# Side-chain swaps in a nanobody against a Sinomicrobium protein

The target was an HTH cro/C1-type domain-containing protein from Sinomicrobium.

Target sequence: MDKNDFNRLLGSFVKARRLERKWSQSVLAARAGNNYQNISAIERGEVSPTLYWICEKLAPALETDPKEFISELFSYMAKERAGRK

Starting nanobody, numbered sequentially along the chain: DVQLVESGGGLVNPGGSLRLSCAASGRISSNKPTGWFRQAPGKEREFVVAIIGSYKFSDAVSLEGRFTISRDNAKNTVYLQINSLRPEDTAVYYCASEGDNGQNGGNPDELMDYWGQGTLVTVSS

Predicted structure:
Amino acid sequence: MDKNDFNRLLGSFVKARRLERKWSQSVLAARAGNNYQNISAIERGEVSPTLYWICEKLAPALETDPKEFISELFSYMAKERAGRK
Amino acid sequence: DVQLVESGGGLVNPGGSLRLSCAASGRISSNKPTGWFRQAPGKEREFVVAIIGSYKFSDAVSLEGRFTISRDNAKNTVYLQINSLRPEDTAVYYCASEGDNGQNGGNPDELMDYWGQGTLVTVSS
């Protein structure tokens, strides 16, 4: 998996988790201490957030334990790689 | 533009099952939601379930796992499996997909740009 594929899958996972909660990008940004433009860029796969930010800001903003968030992200990525289209 | 065509609706007995299909005639990005909505007579259209990539999500636990979305990328088709049908599931079911307009909103039905014509599911009472 290259960097662009990783960012794309991370982005779609974040978008799914946000939409599941019916949150706007602005709501997620406020909860994570960020701005909605950066959330939008992450969701489009244009940027690579640091591991620190994912674990200490994003996962808590999504009301998820960081270890569970990373585990679920990797499960999602594994399913996407196995079903590659 | 994308055209969505639903099929598979019909009359079923309570407790039965149906599989609805949504065939797309255009590009649908895998990182954008595609999903199912329904509208019962005299009620507002409501979100049922959606999929982004392989991630599935629904608006309500109240659907009790009876509604399952899946995707066949080779056929450019999304499915809705409806099990244990009840009379209150009677509705027109719509397939919908988010377009390319970069949406900040969180409400699934506000994000959807492309809609099918709908397929009627009737569960006898």

Nothing here was measured in an experiment; all structures and binding effects were computational predictions.

Trial 1. We begin with S54T+G105T, whose predicted effect was positive. In the binder's CDR2 loop, Thr54 kept serine's hydrogen bonds to target Glu80 and also nestled against it, plausibly through its extra methyl group. In CDR3, Thr105 preserved the backbone hydrogen bond to target Arg18, although neighbouring Asn104 lost a backbone bond to target Gln25. Neither swap could be credited alone, and the design carrying both became the template, the running best against which the next trial was judged.

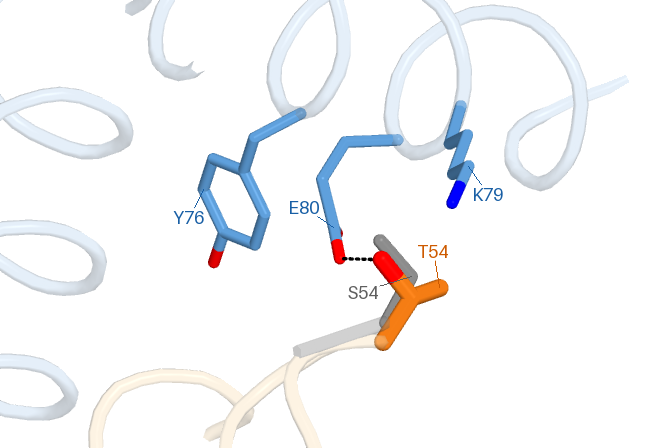
S54T beside target Tyr76, Lys79 and Glu80, with the old side chain gray, the new one orange and target residues blue. Throughout, dashed lines are the polar contacts of just the one model drawn; the description keeps to bonds found in a majority of the models.

Trial 2. For E98W+T105R, the predicted effect was strongly negative. The nanobody could no longer be placed reliably on the target, so the template stood. Binder Glu98 had formed a salt bridge with target Lys15, which tryptophan cannot make, and Arg105 put a positive charge where threonine had bonded to target Arg18. Either could have been responsible.

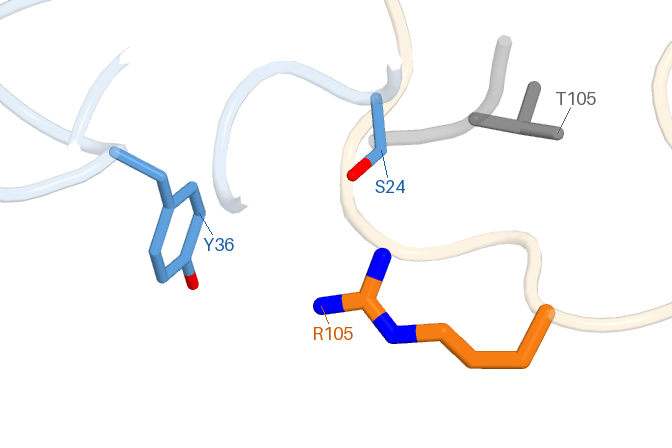
T105R laid onto the earlier design's pose, near target Ser24 and Tyr36.

Trial 3. Y55M+E98D had a negative predicted effect and was dropped. Binder Asp98, though shorter than glutamate, still reached target Lys15. Met55 retained contact with target Phe13, Ala16 and Tyr76, but gave up tyrosine's contact with Arg17 and its hydrogen bond to Glu20. That pointed to the missing ring and hydroxyl, although the swaps were not separated.

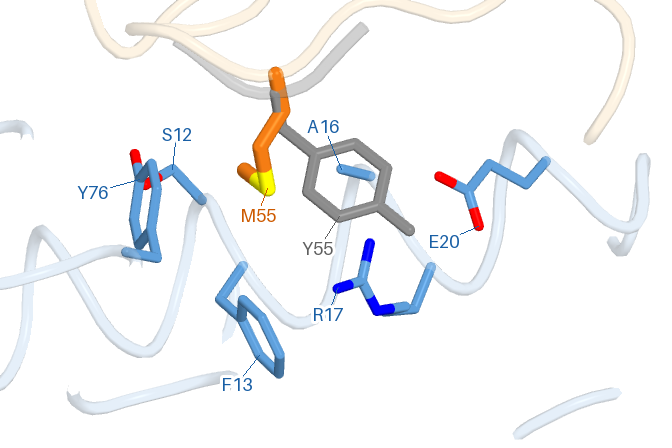
Y55M among target Phe13, Ala16, Arg17, Glu20 and Tyr76.

Trial 4. Next came Y55N alone, with a strongly negative predicted effect. No dependable binding arrangement emerged. Asparagine can form hydrogen bonds, but it was probably too short and polar to cover target Phe13, Ala16 and Tyr76 as the aromatic ring had. The template kept Tyr55.

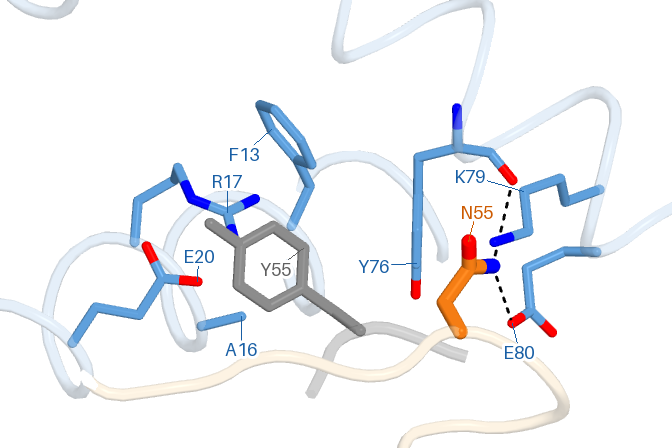
Y55N with target Phe13, Ala16, Arg17, Glu20 and Tyr76.

Trial 5. The predicted effect of G106R was strongly negative. Binder Gly106 had only grazed target Arg18, Leu19 and the loop from Lys22 to Ser24, and with arginine there the complex became uncertain. A long, positive side chain may have been crowded or repelled, or the backbone may have needed glycine's flexibility. Glycine stayed.

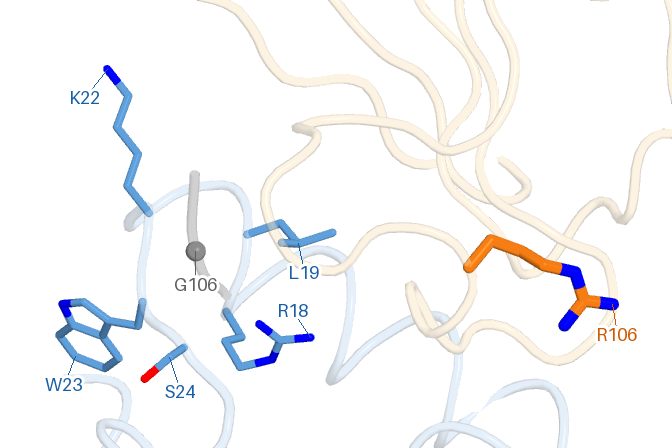
G106R overlaid on the earlier design's pose, beside target Arg18, Leu19, Lys22, Trp23 and Ser24.

Trial 6. Moving to CDR1, S30R gave a positive predicted effect. Binder Ser30 had merely brushed target Arg8, whereas the longer arginine reached target Glu80 and formed a salt bridge. Binder Asn31 also settled against target Arg8. A nearly idle position had apparently found a charged partner, and Arg30 joined the template.

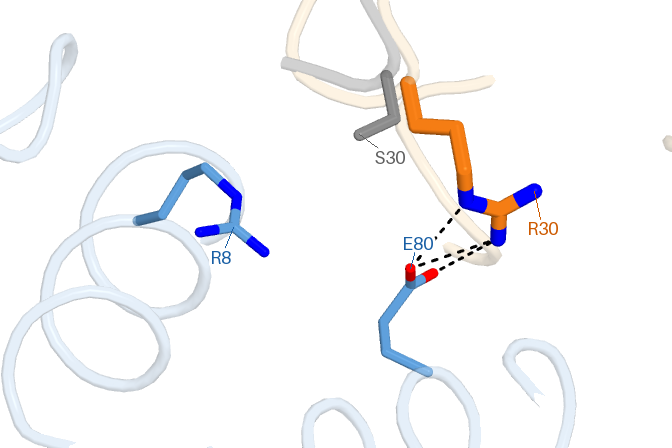
S30R with target Arg8 and Glu80.

Trial 7. Y55N returned on the updated template, and its predicted effect was again strongly negative. Binder Tyr55 had lain against target Phe13, Ala16, Arg17 and Tyr76 while hydrogen bonding to Glu20. Without it, the nanobody had no trustworthy placement. The new salt bridge evidently could not compensate, and the swap was discarded.

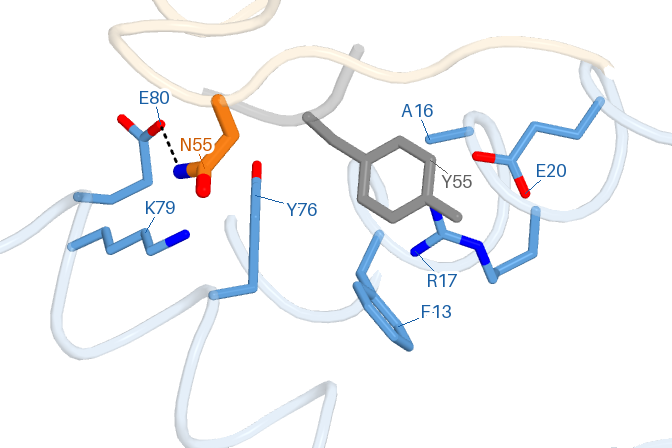
Y55N facing target Phe13, Ala16, Arg17, Glu20 and Tyr76.

Trial 8. Reversing a charge with R30E produced a strongly negative predicted effect. Binder Glu30 found a salt bridge with target Arg84, but sat close to the like charge of target Glu80, arginine's former partner. Binder Tyr55 also lost its packing against target Glu20. Turning attraction into repulsion seemed to outweigh the new pairing, so Arg30 remained.

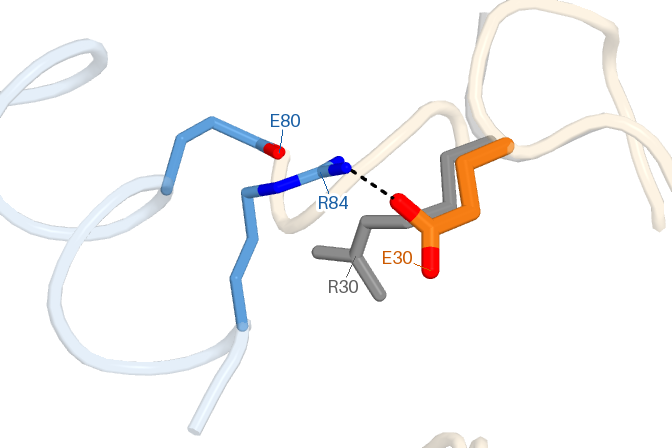
R30E near target Glu80 and Arg84.

Trial 9. With P33L+F57E, the predicted effect was strongly negative, and neither swap was kept. The modelled complex was too uncertain to read. Binder Pro33 had made only light contact with target Lys15 and Leu19, while Phe57 had rested on target Leu19 and Glu20. Glutamate would remove that nonpolar cover and set one acid beside another, though losing proline's rigidity could also have mattered.

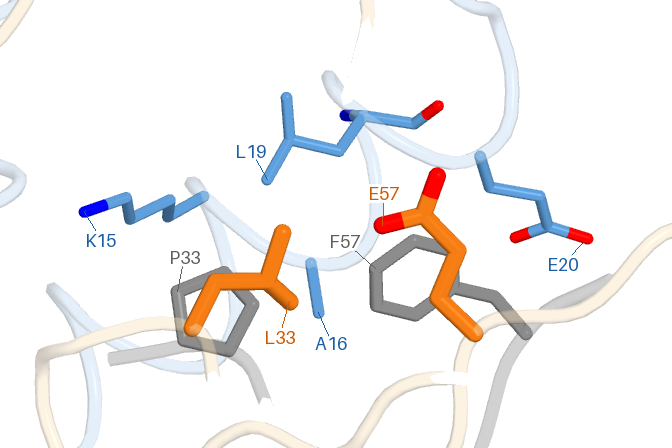
P33L+F57E with target Lys15, Ala16, Leu19 and Glu20.

Trial 10. F57R by itself had a strongly negative predicted effect. Arginine might in principle have paired with target Glu20, yet no convincing complex formed. This suggested that the flat, nonpolar face of binder Phe57 against target Leu19 was worth more than a complementary charge. The template was unchanged.

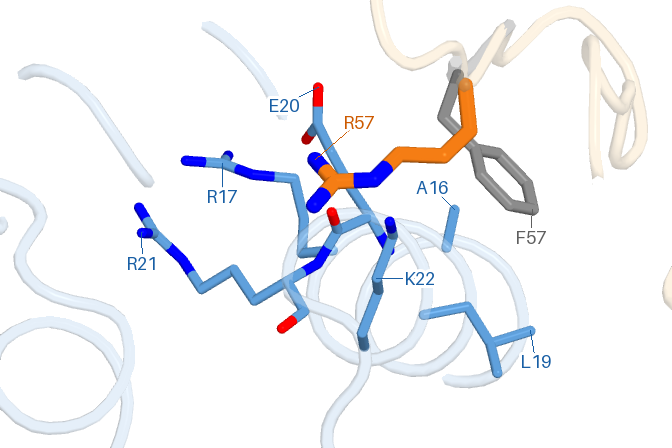
F57R placed on the earlier design's pose, near target Ala16, Leu19, Glu20 and Lys22.

Trial 11. For N31D, the predicted effect was positive. Binder Asp31 preserved asparagine's packing against target Arg8 and Ser12 and added a salt bridge to Arg8. The two side chains are almost the same shape, so the likely benefit was a matching charge without any disturbance of the fit. Asp31 was carried forward.

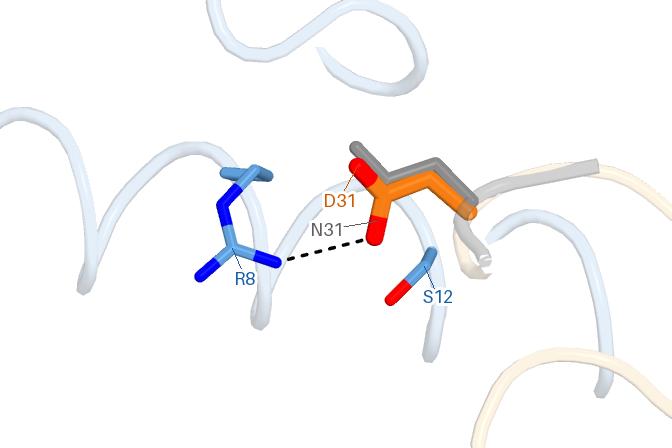
N31D beside target Arg8 and Ser12.

Trial 12. G53R+N101G came out with a negative predicted effect and was set aside. Binder Gly53 had scarcely met target Tyr76 and Glu80. Arg53 pressed against target Leu9 and formed a salt bridge with Glu80, but also approached the target's positive Arg8 and Arg84. Binder Asp31 and Ile52 lost contact with target Ser12, and binder Tyr55 lost its hydrogen bond to target Glu20. Binder position 101 made no lasting contact before or after.

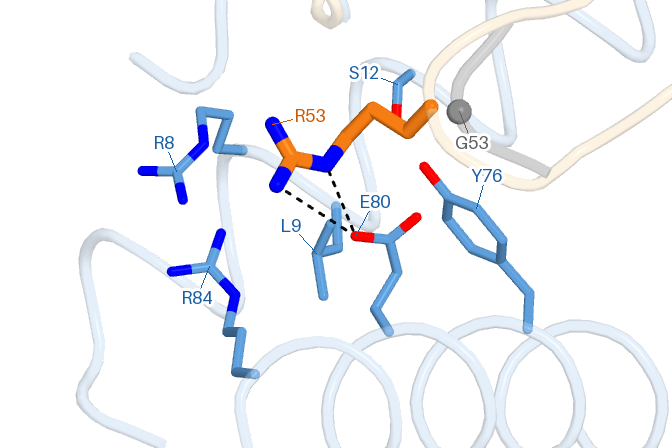
G53R among target Arg8, Leu9, Ser12, Tyr76, Glu80 and Arg84.

Trial 13. Taken alone, G53R also had a negative predicted effect. Binder Arg53 lay against target Leu9 and Tyr76 and paired with Glu80, still close to Arg8 and Arg84, while binder Asp31 again left target Ser12. In this setting, repulsion and local rearrangement may have cost more than the new contacts offered. The template kept Gly53.

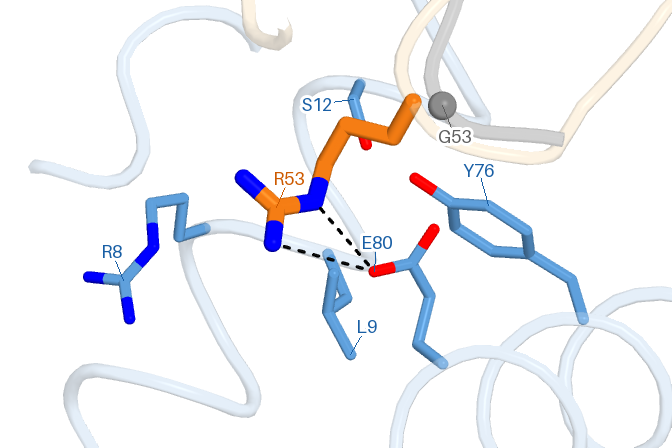
G53R with target Arg8, Leu9, Ser12, Tyr76 and Glu80.

Trial 14. A strongly negative predicted effect followed F57L+G106E+L111I. The binding geometry was left unresolved, and the swaps were dropped. Binder Phe57 and Leu111 had both leaned on target Leu19, with Gly106 close by. Leucine and isoleucine preserved nonpolar character but altered shape, while glutamate added bulk and charge, so the blame could not be assigned.

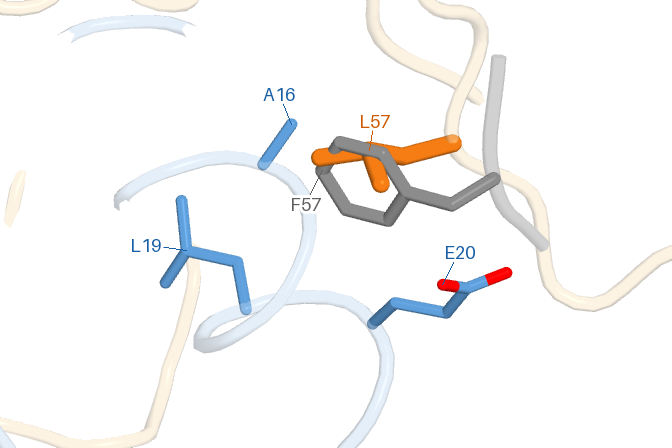
F57L beside target Ala16, Leu19 and Glu20.

Trial 15. The predicted effect of P33V+G53R+P108M was positive, and all three swaps entered the template. Binder Met108 reached target Leu19, where proline had made no steady contact, and Val33 stayed as peripheral as its predecessor. Arg53 again engaged target Leu9 and Glu80, still near Arg8 but no longer near Arg84. Binder Phe57 gained contact with target Ala16, although Arg30 lost its salt bridge and Asp31 its packing. Since G53R alone had been unfavourable, one or both companions presumably made the difference, perhaps through methionine's added nonpolar contact.

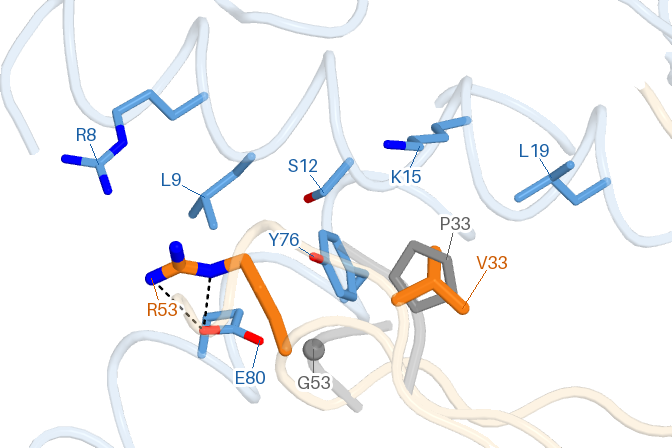
P33V+G53R with target Arg8, Leu9, Lys15, Leu19, Tyr76 and Glu80.

Trial 16. For T54R+N104L, the predicted effect was strongly negative. Binder Arg54 kept the packing against target Lys79 and Glu80 and the backbone bond to Glu80, but lost threonine's side-chain hydrogen bond. Leu104 still touched target Gln25 and Tyr36 and gained a backbone bond to Gln25, yet lacked asparagine's side-chain bonds to Gln25 and Ser26. Packing apparently could not replace these polar contacts, though either swap might have dominated. Neither was retained.

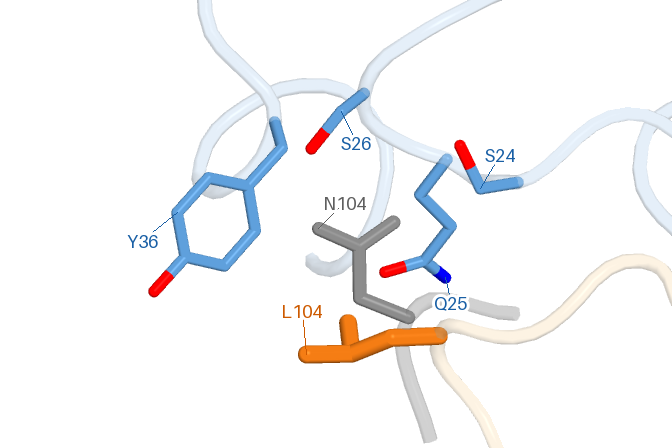
N104L near target Ser24, Gln25, Ser26 and Tyr36.

Trial 17. D31Y+F57N+D59Y yielded a strongly negative predicted effect and left the template as it was. No credible interface remained to inspect. Binder Asp31 and Asp59 had been marginal contacts, whereas Phe57 had covered target Ala16, Leu19 and Glu20. Losing that ring was the likeliest cause, given trial 10, but the bulky tyrosines could have contributed.

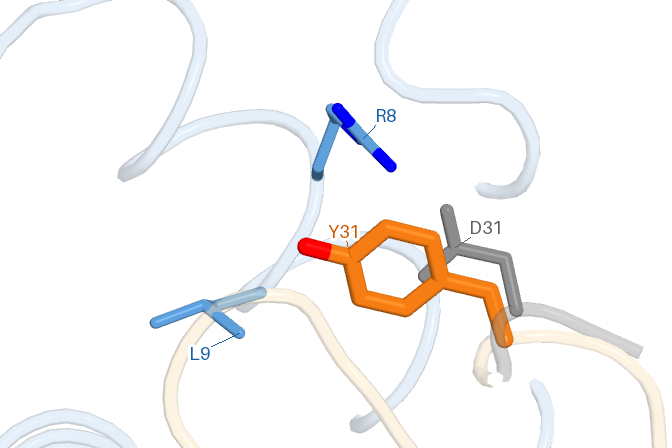
D31Y superimposed on the earlier design's pose, beside target Arg8 and Leu9.

Trial 18. With N104D, the predicted effect was negative. Binder Asp104 formed a salt bridge with target Arg18, but approached target Glu43 and abandoned the contacts with Gln25, Ser26 and Tyr36. Binder Thr105 lost its bond to target Arg18, and binder Leu111 left target Leu19. Unlike asparagine, aspartate has no side-chain hydrogen bond donor, which may explain why the swap that helped at position 31 hurt here. Asn104 stayed.

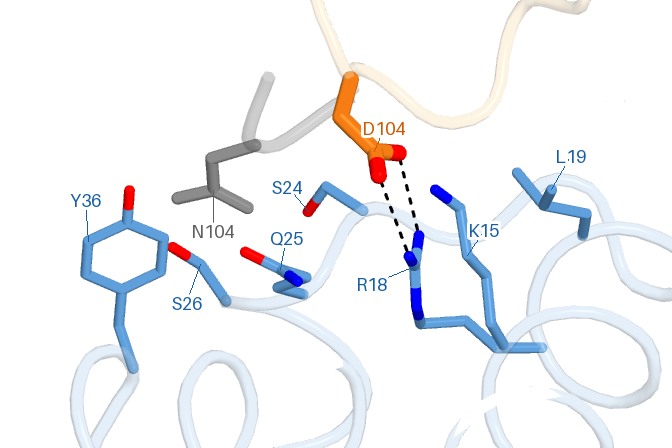
N104D among target Arg18, Leu19, Gln25, Ser26 and Tyr36.

The best design overall was therefore the template from trial 15, carrying S30R+N31D+P33V+G53R+S54T+G105T+P108M. Relative to the start, the predicted effect was strongly positive, and the interface was modelled with confidence.

Final sequence: DVQLVESGGGLVNPGGSLRLSCAASGRISRDKVTGWFRQAPGKEREFVVAIIRTYKFSDAVSLEGRFTISRDNAKNTVYLQINSLRPEDTAVYYCASEGDNGQNTGNMDELMDYWGQGTLVTVSS

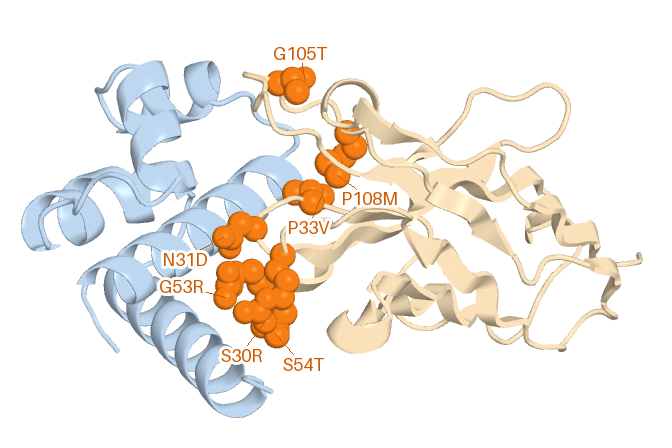
The whole final complex, with the target pale blue, the binder pale orange and the side chains that differ from the start as orange spheres.

So what did this target want from a binder? The predictions favored aromatic residues in CDR2: Tyr55 against target Phe13, Ala16 and Tyr76, with a hydrogen bond to Glu20, and Phe57 across target Ala16, Leu19 and Glu20. Nonpolar Met108 and Leu111 in the binder completed the cover over target Leu19.

Around that core, the favored design had well-matched polar groups. Binder Thr54 bonded to target Glu80, the neutral amide of Asn104 to target Gln25 and Ser26, and the backbone of Thr105 to target Arg18, while acidic Glu98 paired with target Lys15. Binder Arg30 and Asp31 helped when introduced, though their contacts later faded, and Arg53 was favored only alongside Val33 and Met108.

The predictions argued against replacing either aromatic ring, placing an acid at binder position 30 or 104, or putting a large charged residue in place of binder Gly106. A new salt bridge was no guarantee of a predicted gain, particularly when it brought like charges together or displaced existing hydrogen bonds.